Q: A tyrosine on one of the target's helices touches two helices of an 87-residue minibinder. The target is a bacterial MerR family transcriptional regulator.

Target sequence: MTITEASRRYGLTPDTLRYYERIGLIPRVPRTPSGRRDYDETACGWIELMKCMRAAGVQIEALIEYVRLCREPGDTAAARREILLSQRALLQARVEDMQQALRRLDHKIALCGERKGPA

Starting binder: GSAEDLYRAMMDVFDEFEGRVDERILRQIREKAERAYRRTKRELGGSSDEEIIKAFVSQFFDELEDIEDEIKDYEFMFRLIDVINRF

In silico complex, binder last:
Amino acid sequence: MTITEASRRYGLTPDTLRYYERIGLIPRVPRTPSGRRDYDETACGWIELMKCMRAAGVQIEALIEYVRLCREPGDTAAARREILLSQRALLQARVEDMQQALRRLDHKIALCGERKGPA
Amino acid sequence: GSAEDLYRAMMDVFDEFEGRVDERILRQIREKAERAYRRTKRELGGSSDEEIIKAFVSQFFDELEDIEDEIKDYEFMFRLIDVINRF
């Protein structure tokens, strides 16, 4: 698909898609014989992965390194796994913080049900 | 929204990152955004909001190209990109 079609499909401006390629957040997109970017099934898979991982809060620098390792010759599975485990740990910590905040709200709500002031 | 609403939202991001992004680099980014906005308004007066926004964004990234390697803060760039993609 063309960059315009990819832009429409993924809700990213063409300039954003070019920028992602330049910084290594997605791998280099193949070109047609006329020199235009061809977002094939592989390129679309990378855009989808990037969007999913960003939505999960994975750090941009970690994603760039992950992509680099995916393209590196040799067995990088352990290094890639370590990046994902590190990012999972960061996300888990945020989930725990949010759960703690919910428990505080539940307590305040229960006190309001008893017609009692703050505390 | 309009290209003006986008321009203002981008300026808010630049203000948010004062003290974090190098002051000289941030000043250049502001100037590039302003030039791109003025050029687009001048050249596409009477066009649809969608066409003006696309042209503005394209001109801004063109202007940014010569300093892009100096912008090392991906959080800043992706915050800016998130704003752009909402319009």
């Amino acid at each position: 698909m063309t960059i315009t079609e990819a832009s429409r499909r993924y809700g990213l401006t063409p300039d954003t898609l070019r920028y992602y390629e330049r910084i290594g957040l997605i791998p280099r997109v193949p070109r047609t014989p006329s020199g235009r970017r061809d977002y094939d099934e592989t390129a679309c898979g990378w855009i989808e992965l990037m969007k999913c991982m960003r939505a999960a809060g994975v750090q941009i620098e970690a994603l760039i390194e992950y992509v680099r390792l995916c393209r590196e010759p040799g067995d990088t599975a352990a290094a890639r796994r370590e990046i994902l485990l590190s990012q999972r740990a960061l996300l888990q910590a945020r989930v725990e913080d949010m759960q703690q905040a919910l428990r505080r709200l539940d307590h305040k709500i229960a006190l309001c049900g008893e017609r009692k002031g703050p505390a | 929204g309009s290209a003006e609403d986008l321009y203002r939202a981008m300026m808010d991001v630049f203000d948010e990152f004062e003290g974090r992004v190098d002051e000289r680099i941030l000043r250049q980014i502001r100037e590039k955004a302003e030039r791109a906005y003025r050029r687009t308004k001048r050249e596409l007066g009477g066009s649809s909001d969608e066409e003006i926004i696309k042209a503005f964004v394209s001109q801004f990234f063109d202007e940014l190209e010569d300093i892009e390697d100096e912008i090392k803060d991906y959080e800043f760039m992706f915050r800016l990109i998130d704003v752009i993609n909402r319009f």

How are changes to this binder judged?

A: Structures and outcomes alike come from computation, with nothing measured experimentally. Each design is compared with the parent sequence, the best one so far.

Q: Could M77->A, F78->Y and I81->K boost the binder's affinity?

A: No, they likely reduce it greatly, and no reliable complex is predicted. In the parent sequence, M77 touches that target tyrosine, Y19, while F78 nestles among target Y20, I23, L25, R54 and I60, and I81 meets target T16 and Y19. Shortening one side chain and adding polarity to two may spoil this largely nonpolar patch.

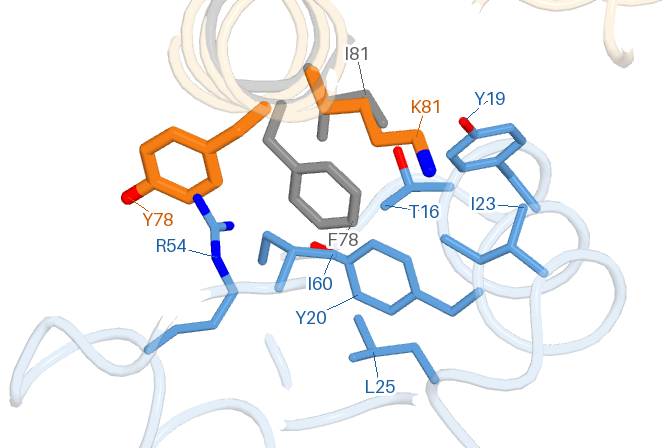
F78->Y and I81->K on the earlier pose, old side chains gray and new orange, with target Y19, Y20 and I60 among those in blue. These views use one predicted model apiece and draw its polar contacts as dashes; the description keeps to bonds found in a majority of the models.

Q: Suppose I introduce E68->D and M77->A. What happens to binding?

A: Predicted binding decreases sharply, leaving the binder's placement uncertain. Both original residues lean on target Y19, and E68 forms a salt bridge with target R22. Shorter side chains may not reach them.

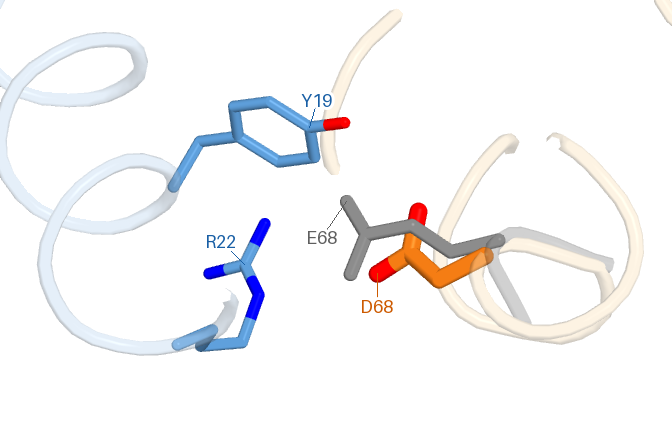
E68->D on the earlier pose, with target Y19 and R22.

Q: Would you expect Y74->F, M77->A and N85->D to loosen the binder's hold?

A: Yes, the modelled hold loosens greatly, with no dependable arrangement. Binder Y74 originally covers target I23, I60, E61 and I64, while N85 hydrogen-bonds to the target's T13 backbone. M77->A recurs, but its share cannot be separated.

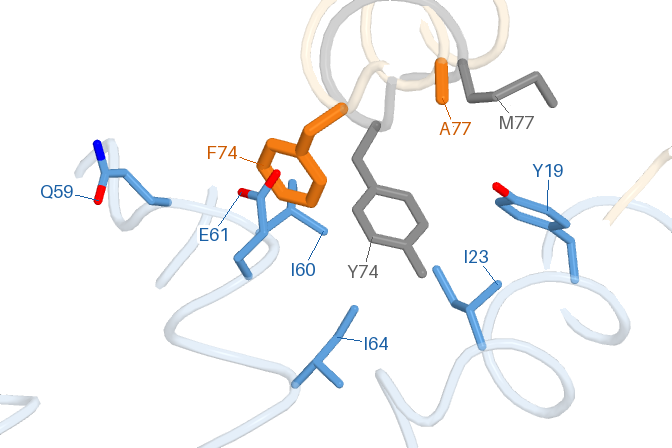
Y74->F and M77->A on the earlier pose, with target Y19, I23 and I60.

Q: Could M77->I and D82->E boost binding?

A: No, they likely weaken it severely, and no trustworthy complex emerges. Branched isoleucine may fit target Y19 less well than flexible methionine, or the longer acid may misalign binder D82's salt bridge with target R54.

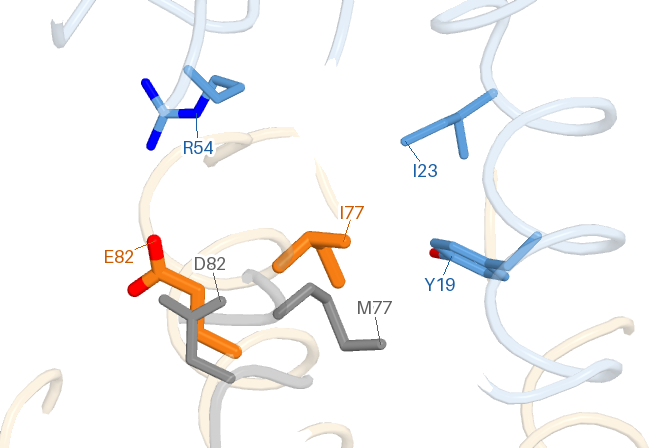
M77->I and D82->E, with target Y19, I23 and R54.

Q: What happens with S58->Y, Y74->R and M77->I?

A: Predicted binding drops steeply, and the docking is unresolved. Binder S58 originally just grazes target D15. Arginine at 74 may suit the target's isoleucines poorly, though either accompanying change could contribute.

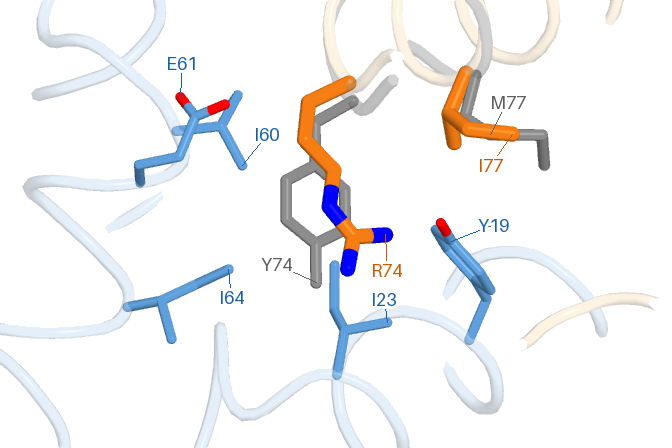
Y74->R and M77->I on the earlier pose, with target Y19, I23, I60 and I64.

Q: Would you expect Q28->L and F78->G to loosen the hold?

A: No, they are predicted to tighten it, and this becomes the parent sequence. Binder position 28, in helix 2, has no lasting target contact either way. G78 trades the ring's packing for a backbone hydrogen bond to target R54, and binder N85 gains one to target T16. Removing bulk may let helix 4 settle better, but neither change is tested alone.

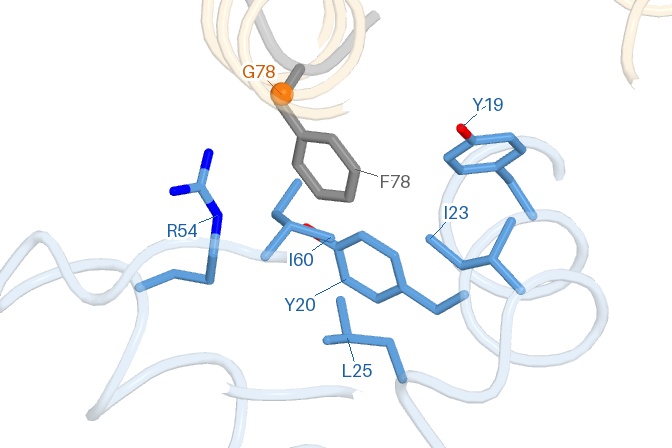
F78->G, with target Y20, I23, L25, R54 and I60.

Q: Could F61->N and N85->L improve affinity?

A: No, they likely reduce it greatly, leaving no credible placement. Binder F61 lies against target D15, and N85 hydrogen-bonds to target T13 and T16. Asparagine offers less packing surface than phenylalanine, and leucine's side chain cannot hydrogen-bond, so both may cost something.

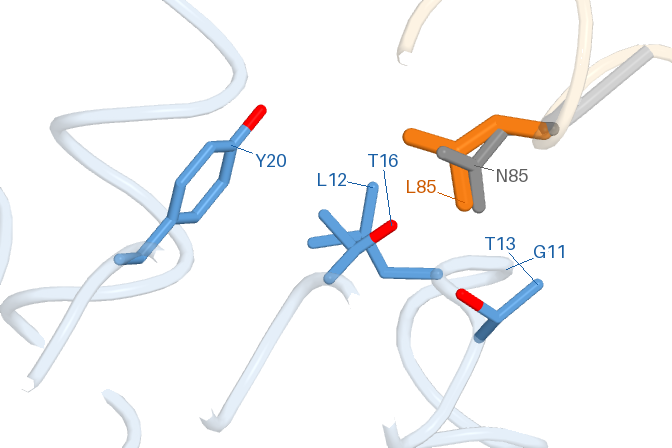
N85->L on the earlier pose, with target L12, T13 and T16.

Q: What happens if I introduce I29->V and I71->V?

A: Predicted binding increases, and both carry forward. Neither position steadily touches the target, before or after. Elsewhere, binder F61 gains contact with target Y19, and binder E65 forms a salt bridge with target R22, suggesting an indirect adjustment of fit.

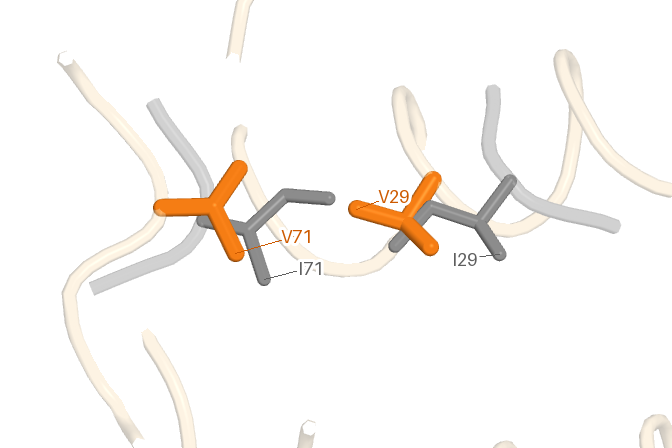
I29->V and I71->V, with no target residue near enough to draw.

Q: Would I81->E and N85->D loosen the hold?

A: Yes, the computed hold is far looser, with no reliable binding geometry. Binder I81 sits against target T16, Y19 and Y20, where burying a charge may be costly. Two acids a helical turn apart might also repel each other.

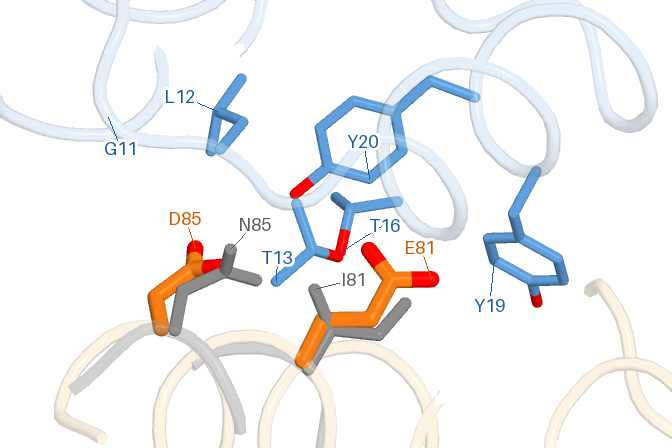
I81->E and N85->D on the earlier pose, with target T13, T16, Y19 and Y20.

Q: Could L64->M and Y74->K boost binding?

A: No, they likely reduce it substantially. Binder M64 loses leucine's faint contact with target Y19. K74 keeps target E61 and I64 but loses I23 and I60, suggesting that lysine covers this patch poorly. Binder E75 gains a salt bridge to target R54, while E65 loses its bridge to target R22.

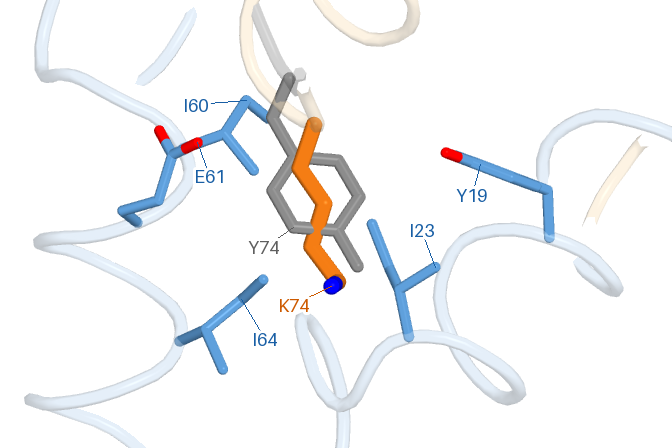
Y74->K, with target I23, I60, E61 and I64.

Q: What happens with S58->V and L64->I?

A: Predicted binding decreases. Valine, like serine, only brushes target D15, and the new isoleucine slips away from target Y19. Binder V57 and E65 lose target D15 and R22 respectively, perhaps because branching near the backbone disturbs helix 3.

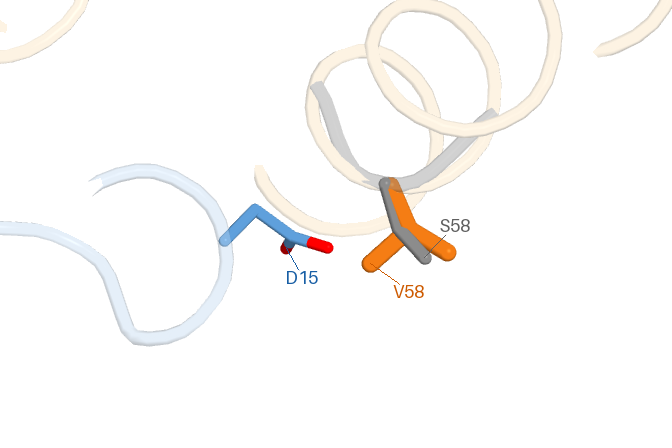
S58->V, with target D15.

Q: Would you expect S58->R and N85->L to loosen the hold?

A: Yes, the predicted hold loosens drastically, and the complex is uncertain. Arginine could in principle pair with target D15, but leucine again removes the polar side chain facing target T13 and T16, a plausible cause.

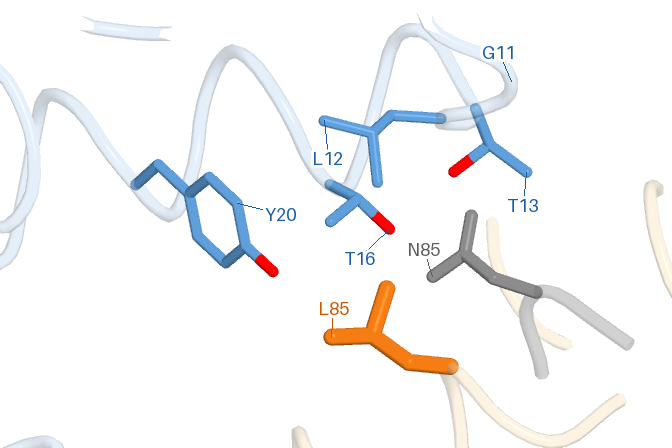
N85->L, with target L12, T13 and T16.

Q: Could L64->W and E68->Q raise affinity?

A: No, they likely lower it greatly. Binder W64 rests more fully on target Y19, while Q68 swaps a salt bridge for a hydrogen bond to target R22. Binder D69 gains a bridge to that arginine, but V57 and E65 lose packing. These mixed contacts don't explain so large a drop.

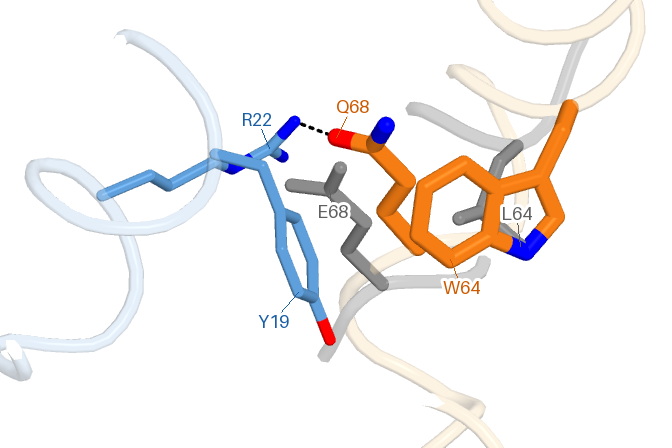
L64->W and E68->Q, with target Y19 and R22.

Q: Suppose I introduce E68->W and G78->Y. What happens?

A: Predicted binding falls sharply, without a convincing docked structure. Tryptophan cannot keep the salt bridge to target R22, and tyrosine may crowd target R54 and I60, which glycine only skims.

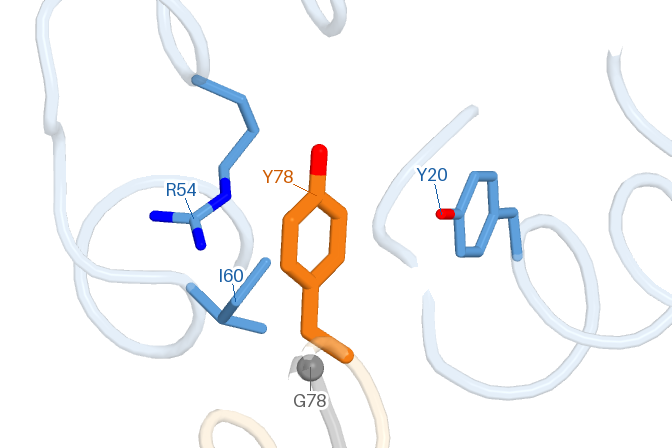
G78->Y, with target Y20, R54 and I60.

Q: Would I81->A, N85->D and R86->S loosen the hold?

A: No, the modelled hold tightens, giving a new parent sequence. Binder A81 keeps only target Y20. D85 retains asparagine's contacts and adds another hydrogen bond to target T13, while position 86 stays without steady contact. N85->D also appears in two much poorer designs, so context seems to matter: a small, neutral neighbour may let aspartate settle against the threonines.

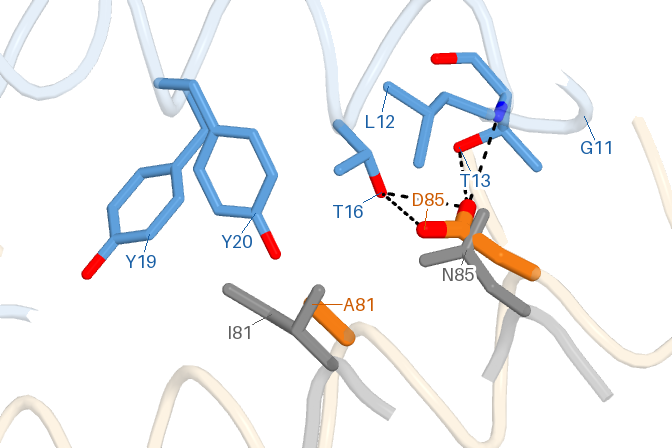
I81->A and N85->D, with target T13, T16 and Y20.

Q: Could A33->I and L64->F boost binding?

A: Yes, they likely boost it, and both are kept. Binder position 33 has no stable target contact, but F64 now lies against target Y19, which leucine was not steadily reaching. Binder E68 and E75 gain packing with target R22 and I60 respectively. Aromatic contact is a plausible reason, though not isolated.

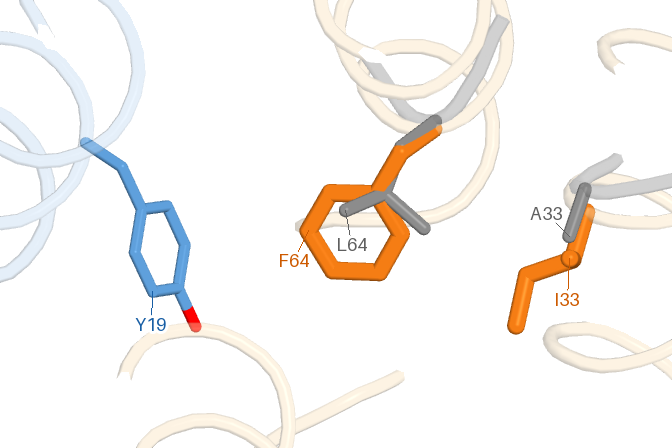
L64->F and A33->I, with target Y19.

Q: What happens with E68->D, A81->M and D85->S?

A: Predicted binding decreases greatly, and the binder finds no assured position. The shorter acid may miss target R22, methionine may crowd target Y20, and serine may sustain less hydrogen bonding to target T13 and T16.

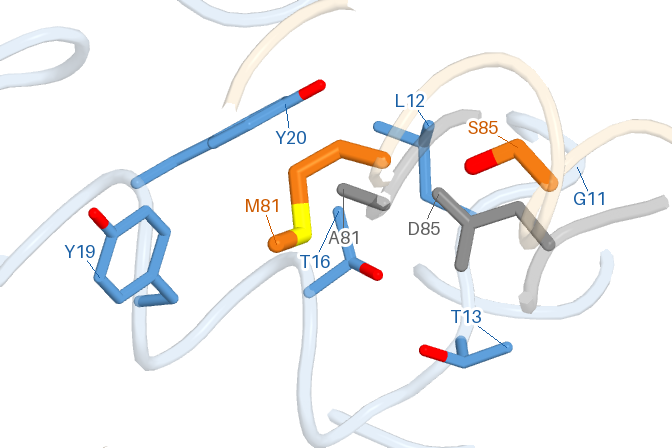
A81->M and D85->S, with target T13, T16 and Y20.

Q: Which design is best overall?

A: The one combining Q28->L, I29->V, A33->I, L64->F, I71->V, F78->G, I81->A, N85->D and R86->S, predicted to bind far better than the start.

Its sequence: GSAEDLYRAMMDVFDEFEGRVDERILRLVREKIERAYRRTKRELGGSSDEEIIKAFVSQFFDEFEDIEDEVKDYEFMGRLADVIDSF

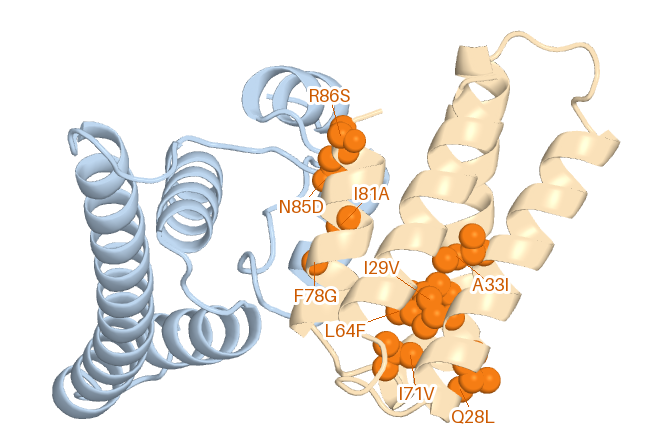
The final complex, target pale blue and binder pale orange, with changed side chains as orange spheres.

Q: What does this target want from a binder?

A: The predictions favor surrounding target Y19 with nonpolar side chains, here binder F61, F64 and M77, while binder Y74 covers target I23, I60 and I64. They favor acids at binder 68 and 82 for target R22 and R54, and a hydrogen-bonding residue at 85 for target T13 and T16, best as aspartate alongside small G78 and A81. Binder V57 and E75 extend the interface to target D15 and I60.

They disfavor designs with a charge at binder 81, a positive charge at 74, tyrosine at 78, leucine at 85, or the tested replacements of E68 and M77. Because the changes always come in groups, each single-position preference remains an inference.